Engineer: The target is a universal stress protein from Pseudomonadota, possibly a single domain of it: MYKQILLAYDGSKAGQKALLDCQEIAQWSQASLTLIAVTPLYMDLIGVEGGVYDRSLAEHEKEKYTAVLNEGLSQLAAAGHQAKGEVVVGETVDEITKYAKKISADLIVVGHKHLDGWAARWWRGSVSKSLIEHAPCSVLVVITH

The starting minibinder is: IPIDAYALVIKAVIKELHITDPYEAAAESEKRLRNDYGANVELDYDKDLDVIVTDIDGESILFIPWEELQQ

Analyst: The structures and binding effects that follow are plausible, but all are computed rather than measured.

Engineer: What do S60A and F63L do together, in the binder's third strand?

Analyst: Predicted affinity is much lower, and the starting design remains the template. Ser60 only grazes the target's Leu140 and Val141, while Phe63 rests against its Trp122, Ile132 and Val141 and pairs backbones with Val139. The mutant has no reliable docked structure, so neither substitution can be singled out.

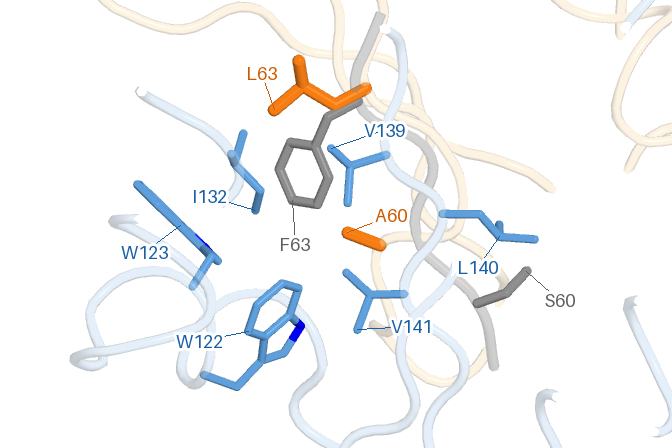
S60A and F63L overlaid on the template's pose near target Trp122, Ile132 and Val141, with old side chains gray, new ones orange and target residues blue. Throughout, dashed lines are the polar contacts of just the one model drawn; the text counts only contacts that most of the models share.

Engineer: What about D48E, in a binder loop?

Analyst: This mutant is predicted to bind more tightly and becomes the template. Asp48 sits near the like charge of the target's Glu133. Glu48 does too, but also forms a salt bridge with target Lys129, probably because its extra methylene gives it the reach. The binder's Asp46 gains a salt bridge to target Arg124 as well.

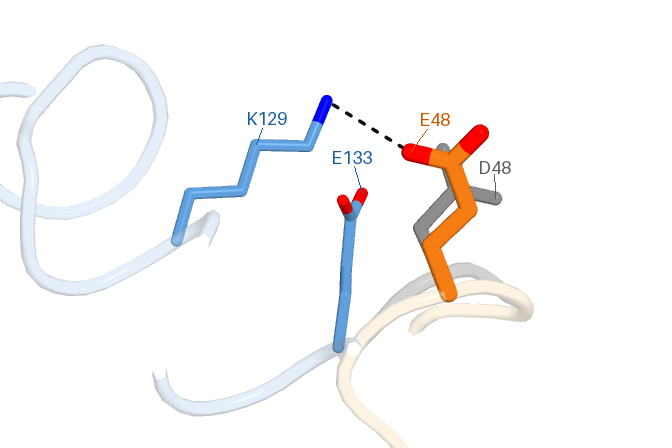
D48E with target Lys129 and Glu133.

Engineer: And A7G with L8K, in the first helix?

Analyst: Predicted affinity is lower, so the template stays. Ala7 brushes the target's Tyr2 and Gly7 has no lasting contact, while Lys8, like Leu8, just skims target Met1. Farther off, the binder's Asp44 gains a salt bridge, but Asp46 loses its own, and Leu49 and Ile61 lose contacts with target tryptophans. Glycine may loosen the helix, though its effect can't be separated from the lysine's.

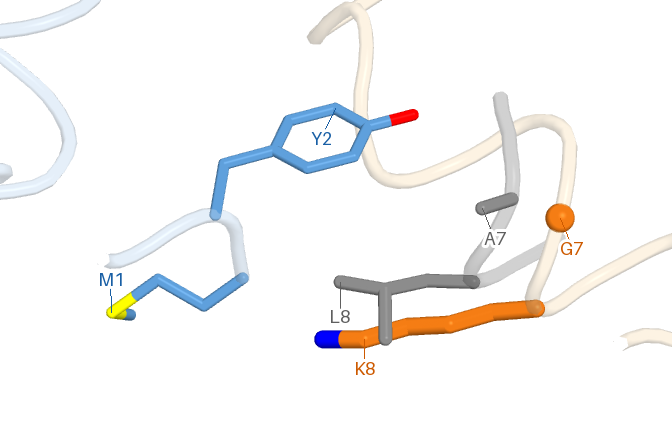
A7G and L8K with target Met1 and Tyr2.

Engineer: How does I64M fare, in the third strand?

Analyst: It is predicted to bind far more weakly and is dropped. Ile64 lightly touches the target's Ser138, and Met64 adds only a glancing contact with Tyr2. Hydrogen bonds from the binder's Gly58 to target Lys17 and from Glu68 to Ser138 disappear. Branched isoleucine may hold the strand in shape better than flexible methionine.

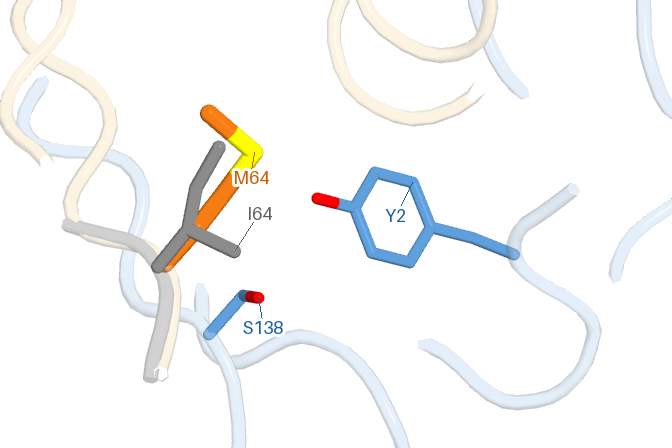
I64M with target Tyr2 and Ser138.

Engineer: Suppose I3A in the first helix is combined with L62K in the third strand.

Analyst: Predicted affinity is far lower, and the template is unchanged. Ile3 lies against the target's Ile25 and Leu140, and Leu62 also meets Leu140. No dependable binding mode emerges for the mutant. Shrinking one side chain and charging the other plausibly spoils this shared hydrophobic patch.

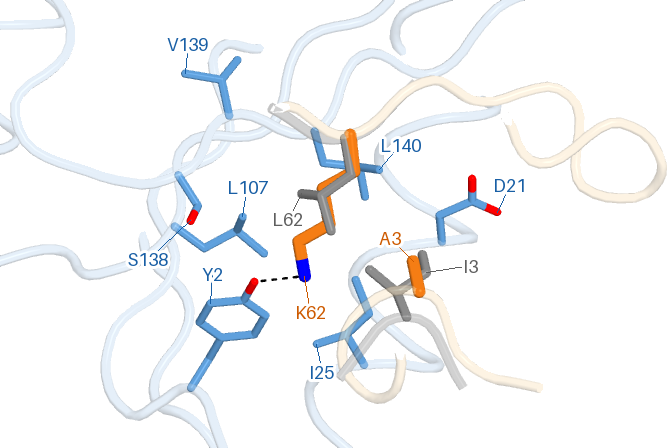
I3A and L62K near target Ile25, Leu107 and Leu140.

Engineer: What happens with F63R?

Analyst: The mutant is predicted to bind much more weakly and is set aside. In the template, Phe63 nestles among the target's Ile132, Val139 and Val141. With arginine the binder's placement is uncertain, likely because a charge is costly to bury among those nonpolar side chains.

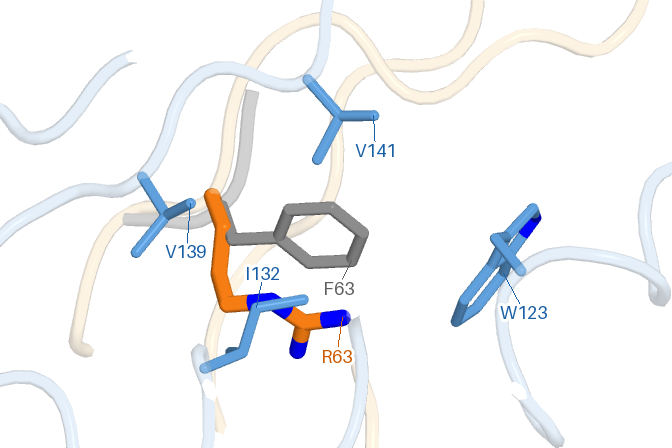
F63R overlaid on the template's pose near target Trp123, Ile132, Val139 and Val141.

Engineer: How about I1M at the N-terminus, with D44E in the first strand?

Analyst: Predicted affinity is higher, and both enter the template. Neither Ile1 nor Met1 of the binder keeps a contact with the target. Asp44 has none either, but Glu44 forms salt bridges with target Arg121 and Arg124. That points to the longer acid, although this pair alone can't establish it.

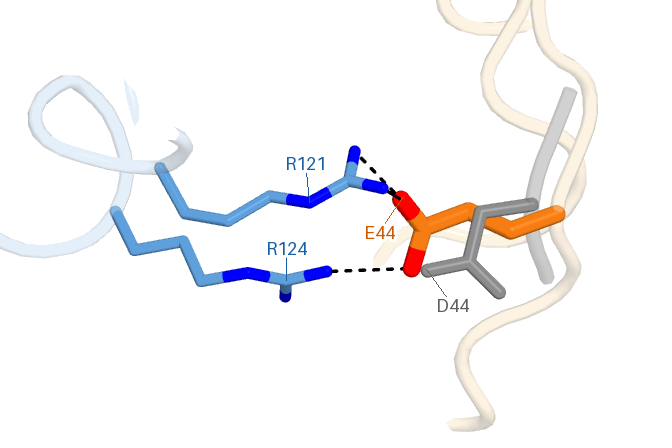
D44E with target Arg121 and Arg124.

Engineer: What of D4E in the first helix and E59S in the third strand?

Analyst: Predicted affinity is essentially unchanged, so neither is adopted. Glu4 keeps Asp4's contacts with the target's Met1, Tyr2 and Trp28 and adds a hydrogen bond to Tyr2's backbone. Ser59 retains the backbone pairing with target Ile143 but loses Glu59's hydrogen bond to His145. The changes may cancel, or both may matter little.

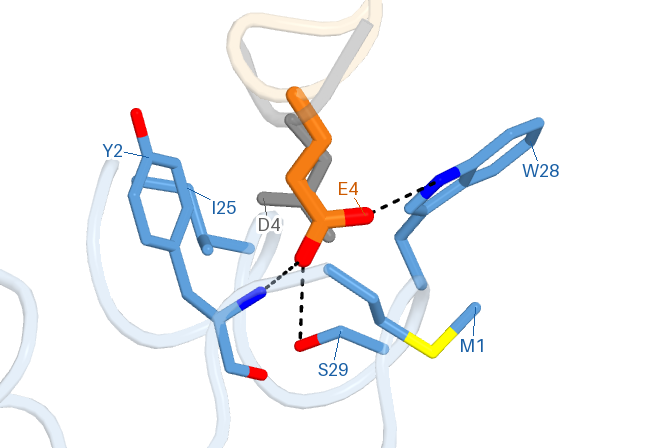
D4E near target Met1, Tyr2 and Trp28.

Engineer: Now D46P in the first strand, together with E48D?

Analyst: That mutant is predicted to bind far more weakly and goes no further. Pro46 and Asp48 hold no lasting target contacts, so the salt bridges to Arg124 and Lys129 are gone. The binder's Leu49 also comes away from target Trp123 and Ile132. Shortening residue 48 reverses an earlier gain, and proline may additionally distort the strand.

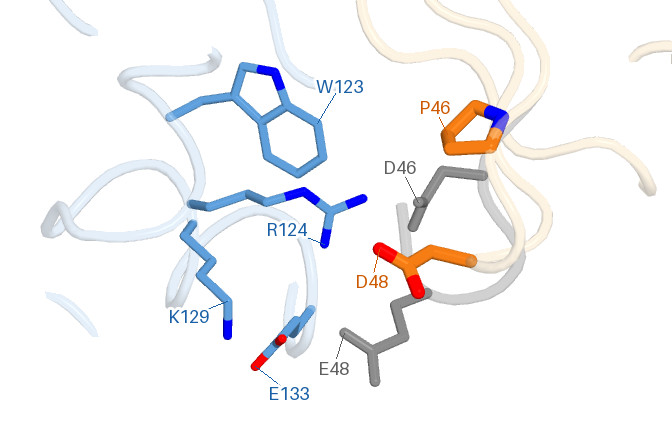
D46P and E48D near target Arg124, Lys129 and Glu133.

Engineer: And E48H with F63Y?

Analyst: Predicted affinity is much lower, and the template stands. His48 touches the target's Ile132 in place of the salt bridge to Lys129. Tyr63 keeps most of the phenylalanine's contacts, but trades target Trp123 for Arg124, to which it hydrogen-bonds. The binder's Asp46 loses its bridge to that arginine, and Leu49 loses Trp123 and Ile132. New contacts, including one from binder Asp55 to target Lys17, apparently don't compensate.

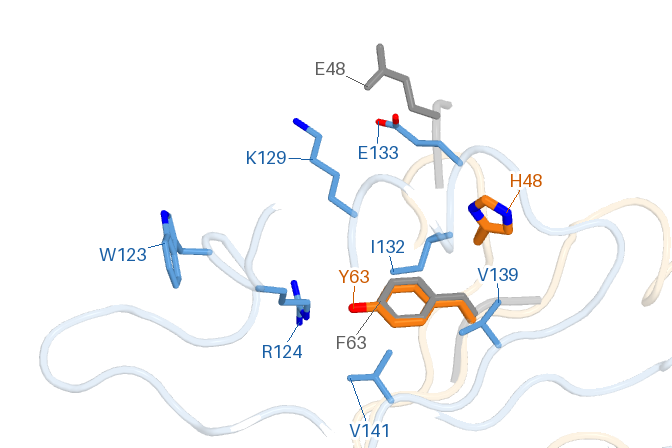
E48H and F63Y near target Trp123, Arg124, Lys129 and Ile132.

Engineer: What does E44D do by itself?

Analyst: It is predicted to bind much more weakly, so Glu44 stays. Aspartate loses the salt bridges to the target's Arg121 and Arg124, and the binder's Leu49 and Gly58 lose contacts too. With binder Met1 still present, this supports crediting Glu44 for the earlier gain. The charge is identical, so length seems to be what matters.

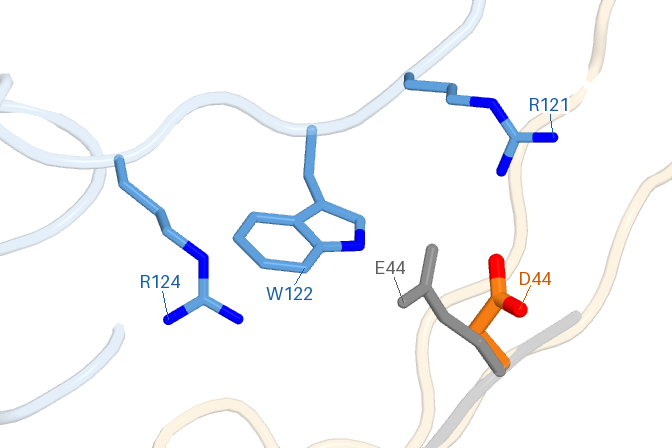
E44D near target Arg121 and Arg124.

Engineer: How do E48T and S60R fare together?

Analyst: Predicted affinity is far lower, and neither is kept. The template's Glu48 bridges to target Lys129, while Ser60 skims the target strand from Leu140 to Val142. The mutant can't be placed with confidence. Threonine lacks the charge for that bridge, and arginine could crowd the strand, but their shares are unknown.

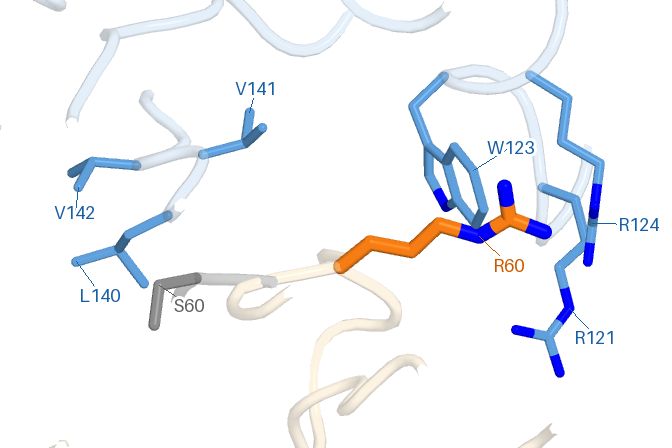
S60R overlaid on the template's pose near target Arg121, Arg124 and Leu140 to Val142.

Engineer: What about F63L alone?

Analyst: Predicted affinity is about the same, and the template keeps Phe63. Leu63 loses the target's Val141 but still meets Trp123, Ile132 and Val139, with the backbone pairing intact. An aromatic ring therefore seems optional. This casts suspicion on S60A in the first mutant, though the template has changed since then.

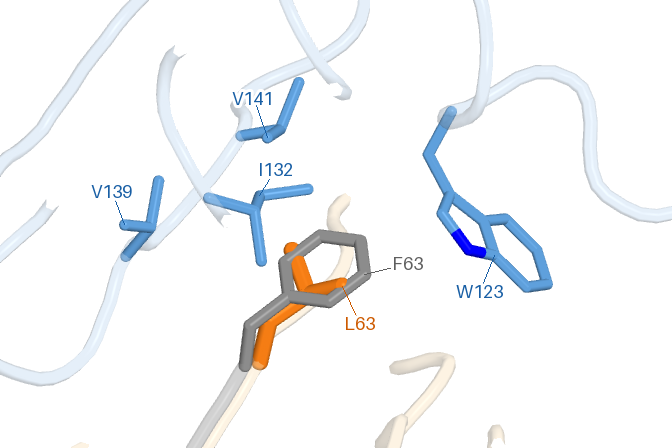
F63L with target Trp123, Ile132, Val139 and Val141.

Engineer: And E48S alone?

Analyst: This one is predicted to bind far more weakly and is discarded. No trustworthy docked structure remains to inspect. Serine would remove the repulsion from target Glu133 but also the salt bridge to Lys129, so the bridge appears to outweigh the repulsion.

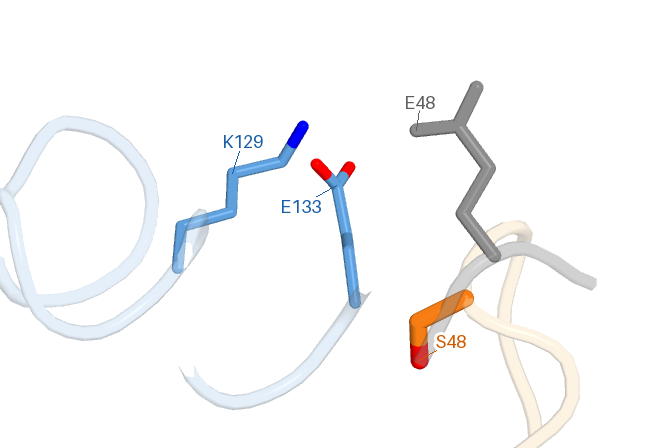
E48S overlaid on the template's pose near target Lys129 and Glu133.

Engineer: What comes of E48Y with L62Q?

Analyst: Predicted affinity is much lower, leaving the template as it is. Tyr48 leans on and hydrogen-bonds to the target's Glu133, but the Lys129 bridge is gone, and binder Leu49 loses Trp123 and Ile132. Gln62 still meets target Leu140 and adds a hydrogen bond to Tyr2. These new bonds seem a poor exchange for a salt bridge and hydrophobic packing.

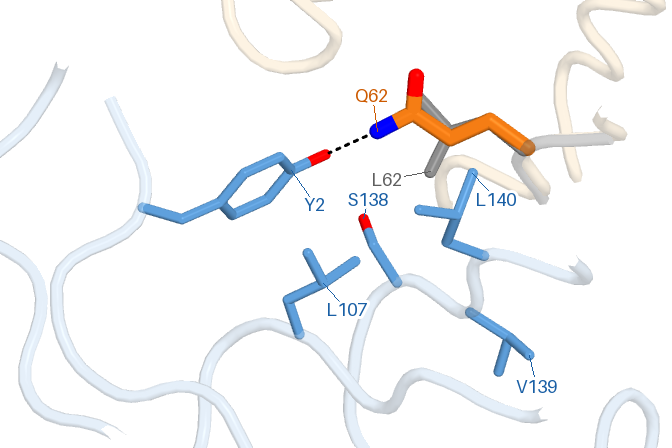
L62Q near target Tyr2, Leu107 and Leu140.

Engineer: How about D4E with Y6F, both in the first helix?

Analyst: The mutant is predicted to bind more tightly and becomes the template. Glu4 keeps the target's Tyr2 and Trp28 but loses Met1, and residue 6 has no persistent target contact either way. Elsewhere, binder Glu48 gains a salt bridge to Arg124 and no longer sits close to Glu133, and binder Val51 meets Ile132. The local contacts don't explain the gain, and neither substitution is tested alone.

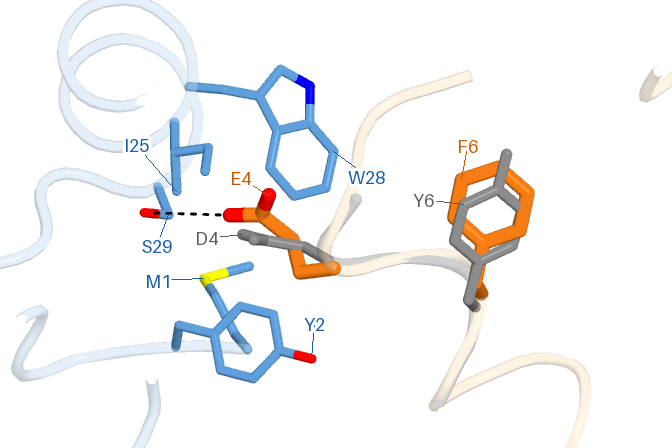
D4E and Y6F near target Met1, Tyr2 and Trp28.

Engineer: What about E44D with the loop substitution L49I?

Analyst: Predicted affinity is lower, so both are left out. Asp44 loses Glu44's salt bridge to target Arg121. Ile49 keeps Leu49's contacts with target Trp123 and Ile132, but not Glu133, and binder Glu48 gives up Arg124 and again lies near Glu133. E44D is unfavorable alone in an earlier template, so the isoleucine needn't be responsible.

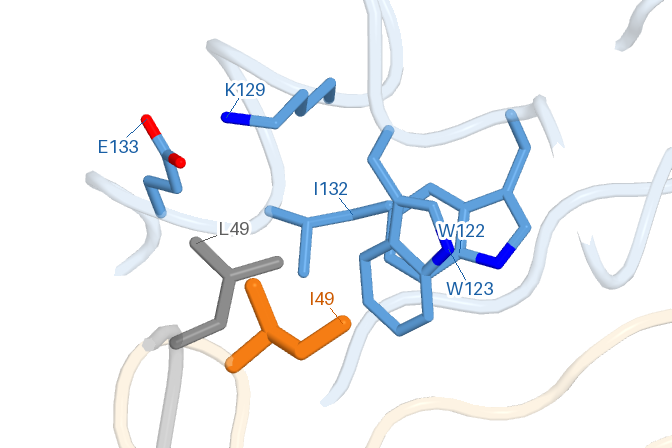
L49I near target Trp123, Ile132 and Glu133.

Engineer: And E59Q with L62Q?

Analyst: That pair is predicted to bind much more weakly and isn't carried forward. Gln59 preserves the backbone pairing with target Ile143 and adds contact with Lys17. Gln62 again touches target Leu140 and hydrogen-bonds to Tyr2, while binder Glu48 loses Arg124 and Val51 loses Ile132. A polar group probably suits the Leu140 patch poorly, but L62Q always comes with another substitution.

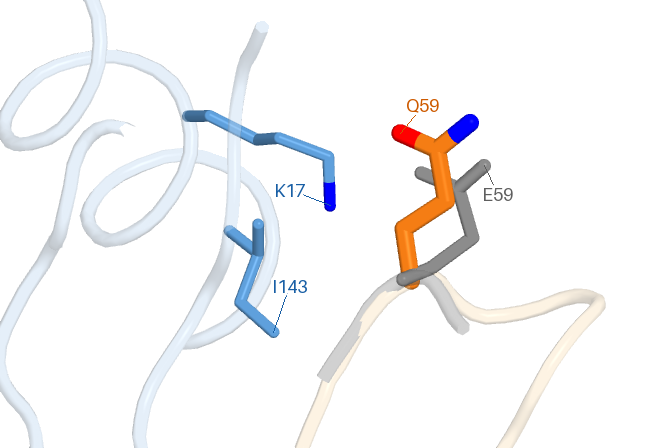
E59Q with target Lys17 and Ile143.

Engineer: Which design is best overall?

Analyst: The template carrying I1M, D4E, Y6F, D44E and D48E. Its predicted affinity is far higher than the starting design's, and its interface is confidently modelled. Its sequence is: MPIEAFALVIKAVIKELHITDPYEAAAESEKRLRNDYGANVELEYDKELDVIVTDIDGESILFIPWEELQQ

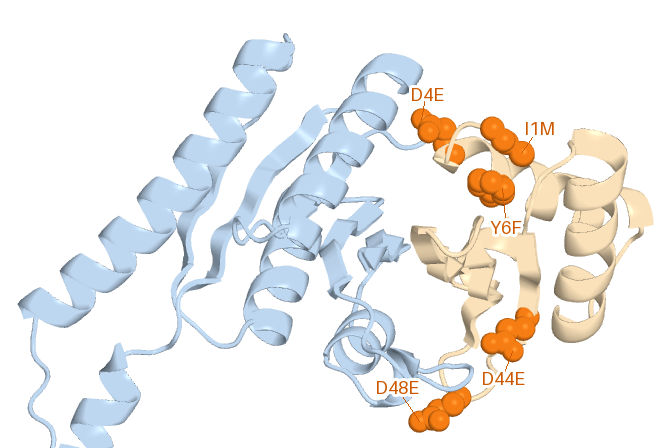
The final complex, with the target pale blue, the binder pale orange and side chains that differ from the start as orange spheres.

Engineer: So what does this target want from a binder?

Analyst: The predictions favor a strand that pairs, through the backbone of binder residues 59, 61 and 63, with the target's Ile143, Val141 and Val139. Around it they favor hydrophobic side chains: Ile3 and Leu62 against target Leu140, Ile61 against Trp122, and Leu49 and Phe63 against Trp123 and Ile132. Leucine also serves at 63. The binder's Pro2 and Glu4 cover target Trp28.

They also favor acids facing the target's Arg121, Arg124 and Lys129. Asp46 belongs to this group, and the clearest evidence is for glutamate at 44 and 48, where aspartate seems too short.

They argue against removing the charge at 48, arginine at 63 and methionine in place of Ile64. On weaker evidence from paired substitutions, they also disfavor polar residues at 62, proline at 46, shrinking Ile3 and replacing Ser60.